# Nanobody design against a polymerase nucleotidyl transferase domain

The target is a polymerase nucleotidyl transferase domain-containing protein from the Bacteroidota/Chlorobiota group, and the sequence used may cover just one of its domains. The binding site spans the N-terminal helix, the C-terminal strand and the tail that follows it.

Target sequence: MKNTLGKIIDYAARIADPEEIILFGSMSTGKANLFSDVDLLIVSDNPAIKKDVAARIRSFSRELSLKSDVLIYSRLEIESETQKPNSFIVAIIKSGKIVYKGY

Starting nanobody (VHH): QVQLVESGGGSVQAGGSLRLSCAASGSISSFLSIGWYRQAPGKQRELVAAIRASGRINYADFVKGRFTISRDNAKNTVYLQMNSLKPEDTAVYYCKAEVNIYGGVVEAKDYWGQGTQVTVSS

Here is the predicted structure of the unmutated complex.
Amino acid sequence: MKNTLGKIIDYAARIADPEEIILFGSMSTGKANLFSDVDLLIVSDNPAIKKDVAARIRSFSRELSLKSDVLIYSRLEIESETQKPNSFIVAIIKSGKIVYKGY
Amino acid sequence: QVQLVESGGGSVQAGGSLRLSCAASGSISSFLSIGWYRQAPGKQRELVAAIRASGRINYADFVKGRFTISRDNAKNTVYLQMNSLKPEDTAVYYCKAEVNIYGGVVEAKDYWGQGTQVTVSS
Repeated sequence: MKNTLGKIIDYAARIADPEEIILFGSMSTGKANLFSDVDLLIVSDNPAIKKDVAARIRSFSRELSLKSDVLIYSRLEIESETQKPNSFIVAIIKSGKIVYKGY
Repeated sequence: QVQLVESGGGSVQAGGSLRLSCAASGSISSFLSIGWYRQAPGKQRELVAAIRASGRINYADFVKGRFTISRDNAKNTVYLQMNSLKPEDTAVYYCKAEVNIYGGVVEAKDYWGQGTQVTVSS
């Protein structure tokens, strides 16, 4: 049986159809995520999903009594982040946990 | 704990066909991926084909359209149809599942079957 986190991941996968979903923050490592219970990085090259999908996932999470933070980045945007010192997105890629594989 | 049981291996002449089956004890639609790897004597285990959670499929380059992976979610079974078999396809074929375990933290785990032998004679 899926717990609440699994339900949120399944919902996100259905509406975003992403390349990957990466979990970070407290439910990935247990450290230092002061603003939300569920933190997801959605990797998608589909520009149509950027704004609306994040809000829908946050609303679904709230209905399940969990706060969430949802980031949506394309592969090109992630590559741009690798050129920056101390990129938060690069840290998520390195230390986060892949929880959905589309591509 | 996921259990994977392969069947369908055996011996065939070059040019022949075999169909491998992998029955899973869990719901395969919920896995990160499920698929087939093979290991020939003296070689490293290598990907043959896998189905991702989205339903998308990856094939190794050496497959070249000869093999087809499919799944039946109702039976929790994945198949590998192998056509136009060559002696170099001789190997032990393993089913592999990648599965998230949801607890206080999320852990991804790999599960392997025991393997099934495929032998292709000239």

Numbering runs sequentially along each chain, with no antibody scheme. All structures and binding effects here are computed, and none has been tested experimentally. Each variant is built on the baseline, the best design so far, and compared with it.

## The loops along the C-terminal strand and tail

The first variant carries L to F at position 32, Y to R at position 102 and V to W at position 106; its predicted affinity falls below the baseline, here the starting design. In that design, binder L32 in CDR1 rests on target V99, Y100 and K101. In CDR3, Y102 lies against target L5, G6 and I9, while V106 touches target L23 and makes a backbone hydrogen bond to target K97. The variant has no reliable pose. Added bulk or a charge beside a nonpolar surface could be responsible.

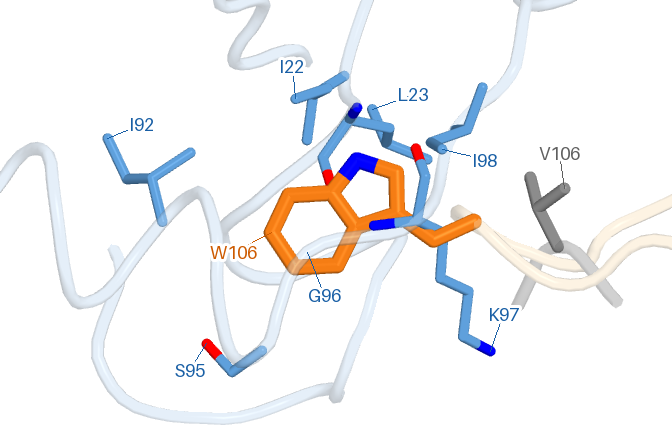
V to W at position 106 is overlaid on the baseline pose near target L23, K97 and I98, with the old side chain gray, the new one orange and target residues blue. Only one of the repeated predictions is pictured each time, with dashes for its possible hydrogen bonds; some don't hold up in repeat predictions, and the text doesn't count them.

The binder with R to K at position 52, A to S at position 53 and S to F at position 54 should bind less avidly than the baseline. These CDR2 residues grip the target's tail: R52 lies along K101 to Y103, A53 pairs its backbone with that of K101, and S54 hydrogen bonds to the G102 backbone. No dependable pose emerges. Phenylalanine lacks serine's hydroxyl, and lysine keeps a positive charge where arginine sits close to target K101.

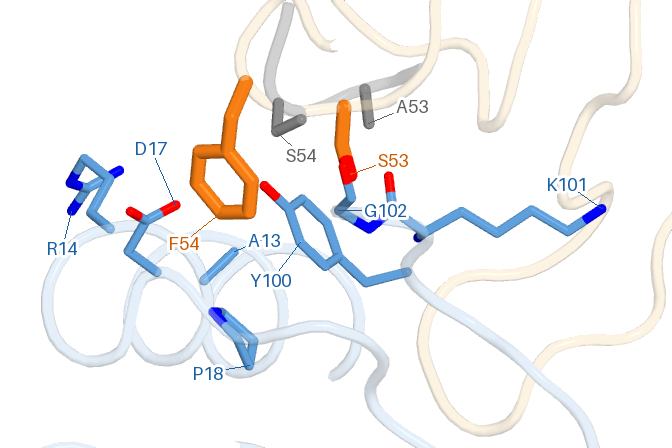
S to F at position 54 and A to S at position 53 are overlaid on the baseline pose near target Y100, K101 and G102.

Against the baseline, the variant with L to F at position 32, R to G at position 56 and Y to F at position 102 loses on predicted affinity. Binder R56 forms a salt bridge with target D17 and leans on target Y103, and glycine can replace neither contact. The other substitutions enlarge one side chain and take a hydroxyl from another. With the variant's placement uncertain, their shares are unknown.

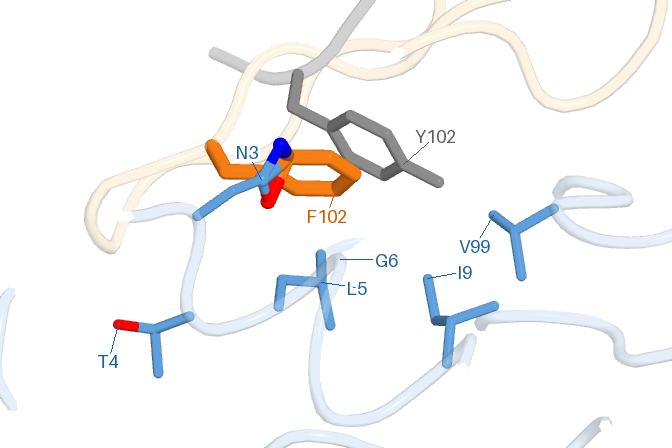
Y to F at position 102 is shown with target L5, G6 and I9.

Combining R to Q at position 52, V to M at position 106 and E to W at position 107 seems to hurt modeled binding. Glutamine removes the like charge near target K101, but offers a shorter side chain to lay along the tail. Methionine lengthens the residue facing target L23, and binder E107 has no stable contact to lose. The complex is too uncertain to single out a cause.

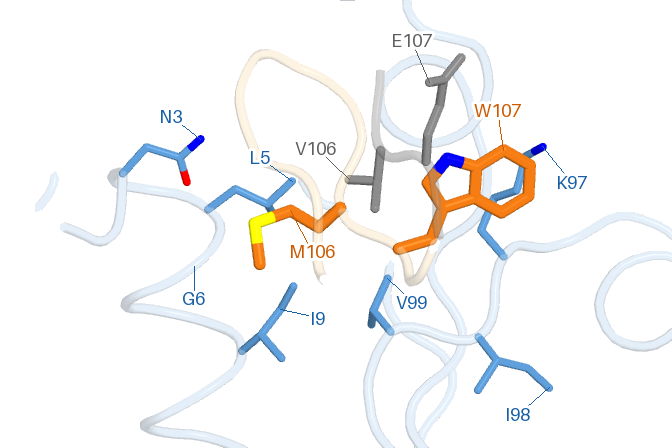
V to M at position 106 and E to W at position 107 are shown with target K97, I98 and V99.

A variant with L to Y at position 32, R to Y at position 56 and Y to W at position 102 is predicted to impair binding. It puts larger rings against the target's strand and helix and gives up the salt bridge to target D17. Again no clear pose forms. Every aromatic tried at position 32 has been part of a losing variant, which may reflect limited room.

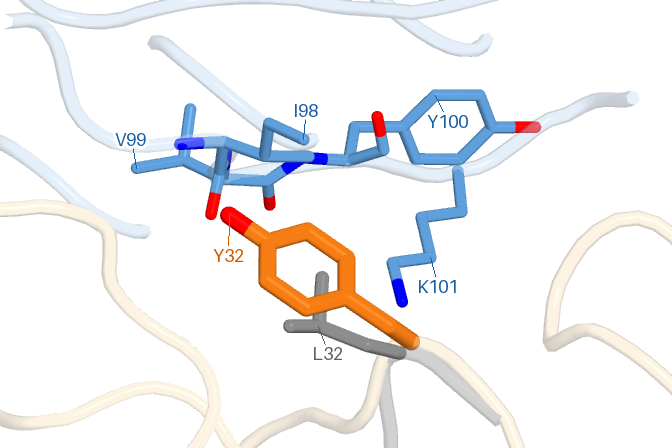
L to Y at position 32 is overlaid on the baseline pose beside target V99, Y100 and K101.

For this binder, L to I at position 32 helps predicted binding, and the variant becomes the baseline. Isoleucine touches the same target V99, Y100 and K101 as leucine, while binder V105 gains a contact with target M27. Branching closer to the backbone may seat the binder a little differently, though the local contacts do not explain the gain.

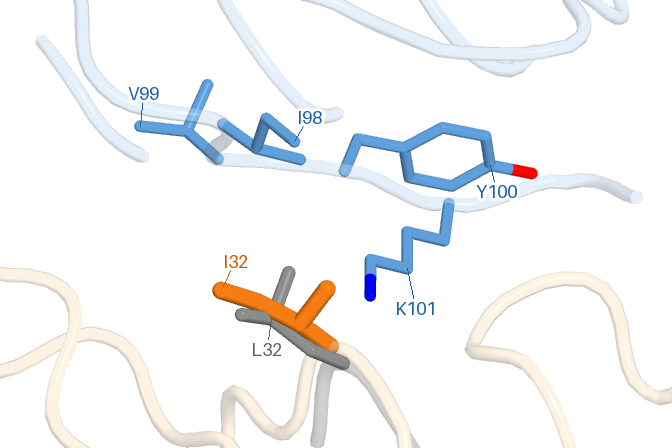
L to I at position 32 is shown against target V99, Y100 and K101.

The next variant has S to G at position 33, S to T at position 54 and Y to R at position 102; predicted affinity drops far below the baseline. Binder S33 has no lasting target contact, S54 bonds to the target G102 backbone, and Y102 now rests on target N3 and G6. The variant cannot be placed reliably. Threonine keeps the hydroxyl but adds a methyl, glycine may loosen CDR1, and arginine replaces a flat ring with a flexible charge.

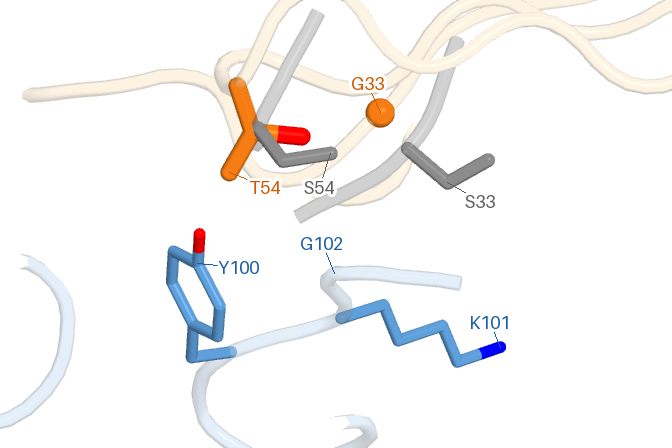
S to T at position 54 and S to G at position 33 are overlaid on the baseline pose near target Y100, K101 and G102.

The binder with only A to L at position 108 should bind far less avidly than the baseline. This CDR3 alanine just grazes target I98, and with leucine no convincing pose remains. The larger side chain may not fit in this binding arrangement.

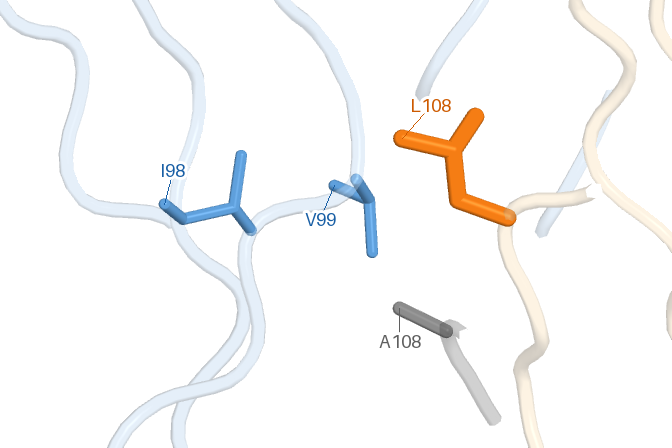
A to L at position 108 is shown beside target I98 and V99.

## The helix face and the neighboring strand

Against the baseline, the variant with I to N at position 32, A to I at position 53 and G to P at position 104 wins by a wide margin on predicted affinity and is carried forward. The pose shifts. Binder N32 hydrogen bonds to the target V99 backbone, which isoleucine's side chain cannot do, and still touches target Y100. Binder position 53 trades its contacts with target Y100 and K101 for packing on D10, A13 and R14 of the helix. Position 104, previously without a steady contact, brushes target G30 as proline.

Binder S29 and S33 gain hydrogen bonds involving target R14 and G102, respectively. Binder R52 loses contacts with target K101 and Y103, and S54 leaves target G102 for R14 and D17. A polar anchor on the strand and a nonpolar one on the helix plausibly work together, but no substitution is isolated.

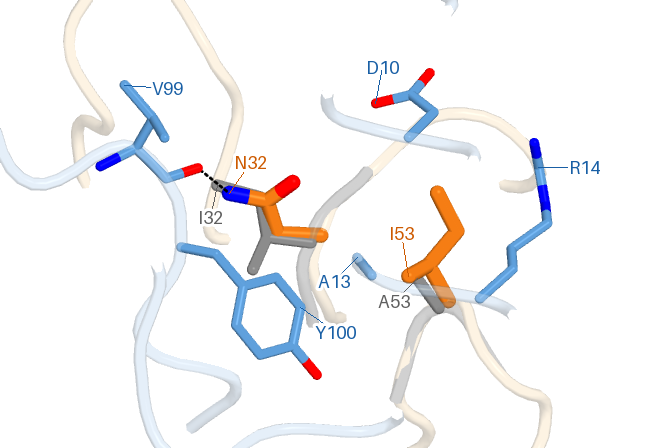
I to N at position 32 and A to I at position 53 are shown with target D10, A13, R14, V99 and Y100, with the old binder laid onto the new pose.

Together, I to Y at position 53, N to W at position 100 and V to E at position 105 seem to hurt modeled binding badly. Tyrosine may be too large for isoleucine's place on the helix. Tryptophan removes the amide of binder N100, a residue that hydrogen bonds to the target V99 backbone. Glutamate brings charge where valine touches target S28, T29 and K97. No trustworthy pose separates these effects.

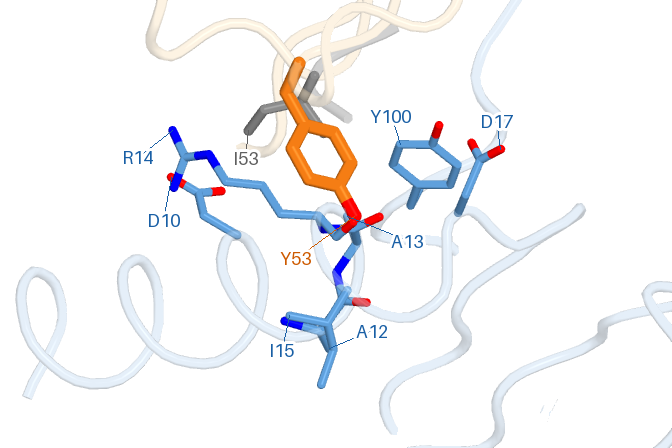
I to Y at position 53 is overlaid on the baseline pose near target D10, A13 and R14.

A variant with S to Q at position 33, Y to H at position 102 and V to F at position 106 is predicted to impair binding severely. The pose moves, and binder F106 adds target I9 and L23 to valine's contacts with L5 and V99, while I53 reaches target Y100. However, binder Q33 loses serine's hydrogen bond to the target G102 backbone, and H102 no longer touches target L5. Binder N32 and R52 lose their bonds to the backbones of target V99 and P18, and L47 leaves target Y103. Extra nonpolar packing apparently does not make up for these losses.

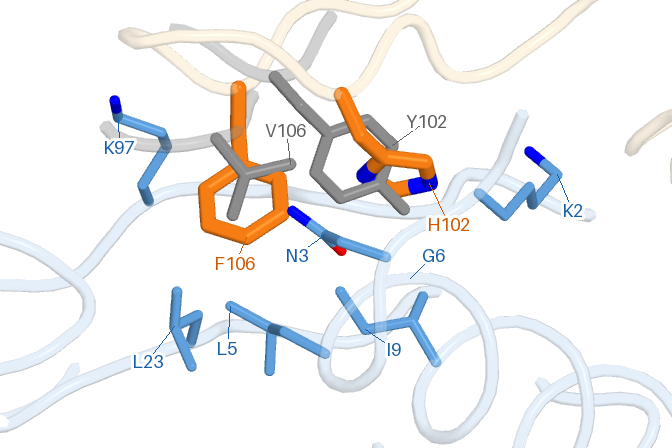
V to F at position 106 and Y to H at position 102 are shown with target K2, L5, G6, I9 and L23.

For this binder, I to K at position 53, S to P at position 54 and Y to T at position 102 greatly hinder predicted binding. Lysine puts a charge where isoleucine meets target D10, A13 and R14, so it could be repelled by the arginine as well as drawn to the aspartate. Proline cannot donate serine's hydrogen bond to target D17, and threonine offers less surface than tyrosine to target K2, L5 and G6. The pose is unresolved.

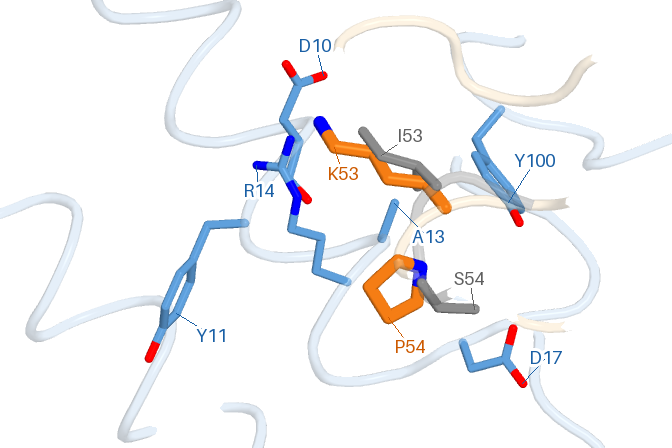
I to K at position 53 and S to P at position 54 are overlaid on the baseline pose near target A13, R14 and D17.

## The exposed backbone and the acidic loop residue

Another variant carries S to N at position 54, E to R at position 98 and N to S at position 100; predicted affinity is far below the baseline. Binder E98 lies against target K101 and hydrogen bonds to the backbone of target K101 and G102. Arginine reverses the charge beside that lysine. Serine may be too short to reach target V99, and asparagine alters the group facing target D17. These remain inferences, since the variant has no secure pose.

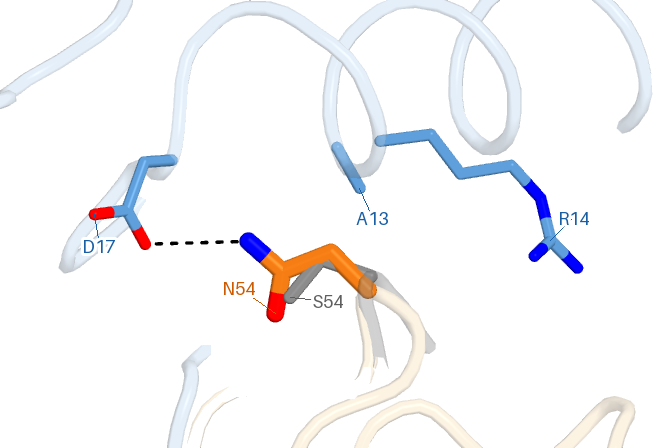
S to N at position 54 is shown with target A13, R14 and D17.

The binder with A to I at position 50, N to L at position 58 and A to L at position 108 should bind more avidly than the baseline, and replaces it. Binder I50 keeps alanine's contact with target Y103, while L58 gives up asparagine's. Binder A108 pairs its backbone with target I98 and touches V99, whereas L108 lacks that bond but spreads over target I98, V99 and K101. Binder R52 and K96 gain bonds to the backbones of target G102 and Y103, respectively. Binder S33 loses its bond to target G102, and L47 and R52 come off target Y103.

Leucine at position 108 was strongly unfavorable alone in the earlier pose. The shifted pose or its companion substitutions may be what accommodates it here.

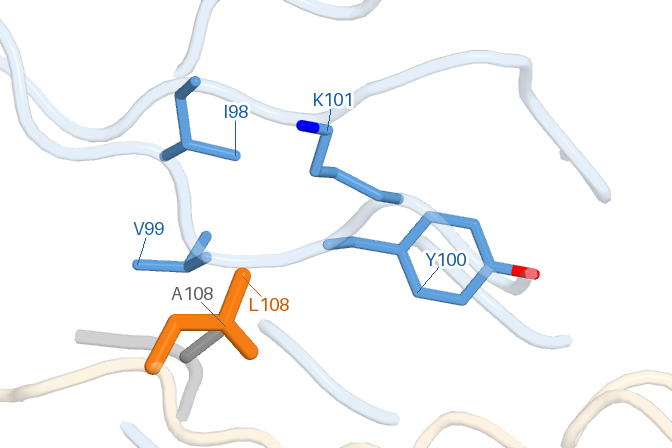
A to L at position 108 is shown against target I98, V99 and K101.

Against the baseline, the variant with S to R at position 54, N to Q at position 100 and L to N at position 108 loses heavily on predicted affinity. Arginine could pair with target D17, but is much larger than serine and would sit near target R14. Glutamine extends the amide facing the target V99 backbone, and asparagine puts a polar group against target I98 and V99. No reliable pose shows which matters most.

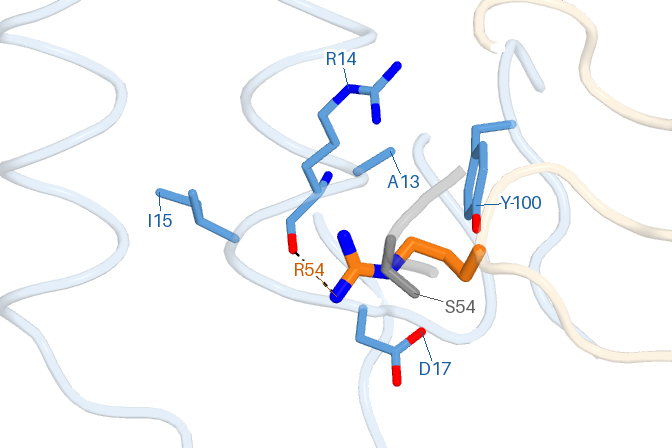
S to R at position 54 is shown with target A13, R14 and D17.

Making N to L at position 32, R to L at position 52 and V to Q at position 105 seems to hurt modeled binding greatly. In the baseline, binder R52 forms a salt bridge with target D17 and hydrogen bonds to target Y100 and the backbones of P18 and G102. Leucine can supply neither this network nor the bond from binder N32 to target V99. Glutamine also replaces the valine resting on target K97. The variant has no clear pose, and the lost polar contacts are a likely reason.

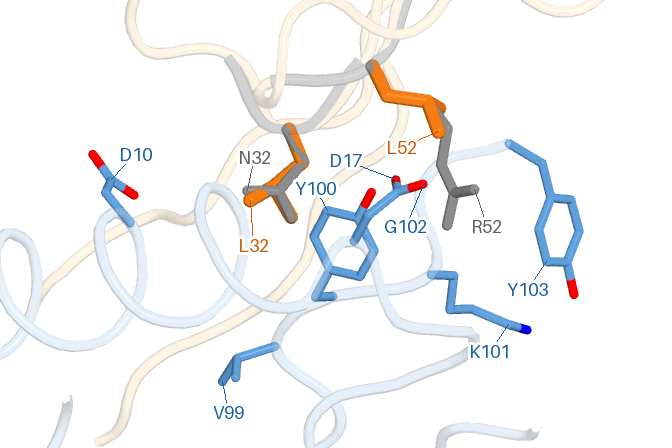
R to L at position 52 and N to L at position 32 are overlaid on the baseline pose near target D17, V99, Y100 and G102.

## The whole interface

The best design has N32, I50, I53, L58, P104 and L108 in place of the starting residues. It is predicted to bind far better than the starting design, with a confidently modeled interface.

Best sequence: QVQLVESGGGSVQAGGSLRLSCAASGSISSFNSIGWYRQAPGKQRELVAIIRISGRILYADFVKGRFTISRDNAKNTVYLQMNSLKPEDTAVYYCKAEVNIYGPVVELKDYWGQGTQVTVSS

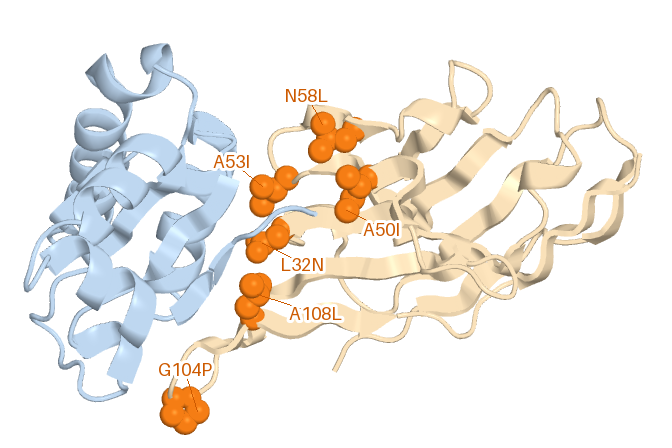
The final complex is shown with the target pale blue, the binder pale orange and the side chains that differ from the start as orange spheres.

The predictions favor polar side chains that bond to the backbone of the target's strand and tail: binder N32 and N100 to target V99, E98 to K101 and G102, and K96 to Y103. Around target D17, they favor arginines at binder positions 52 and 56 and a small serine at 54. Medium-sized nonpolar residues suit the surrounding surfaces, with binder I53 on the helix, I50 on target Y103, and V105, V106 and L108 along the strand. Binder Y102 covers the start of the helix.

The predictions disfavor variants with aromatics at binder positions 32, 53 or 106, a positive charge at 98, or replacements for R52, S54, N100 or Y102. These substitutions were all tried in combinations, so their individual costs are uncertain. Side-chain size is best judged in the context of the pose and neighboring residues, as position 108 illustrates.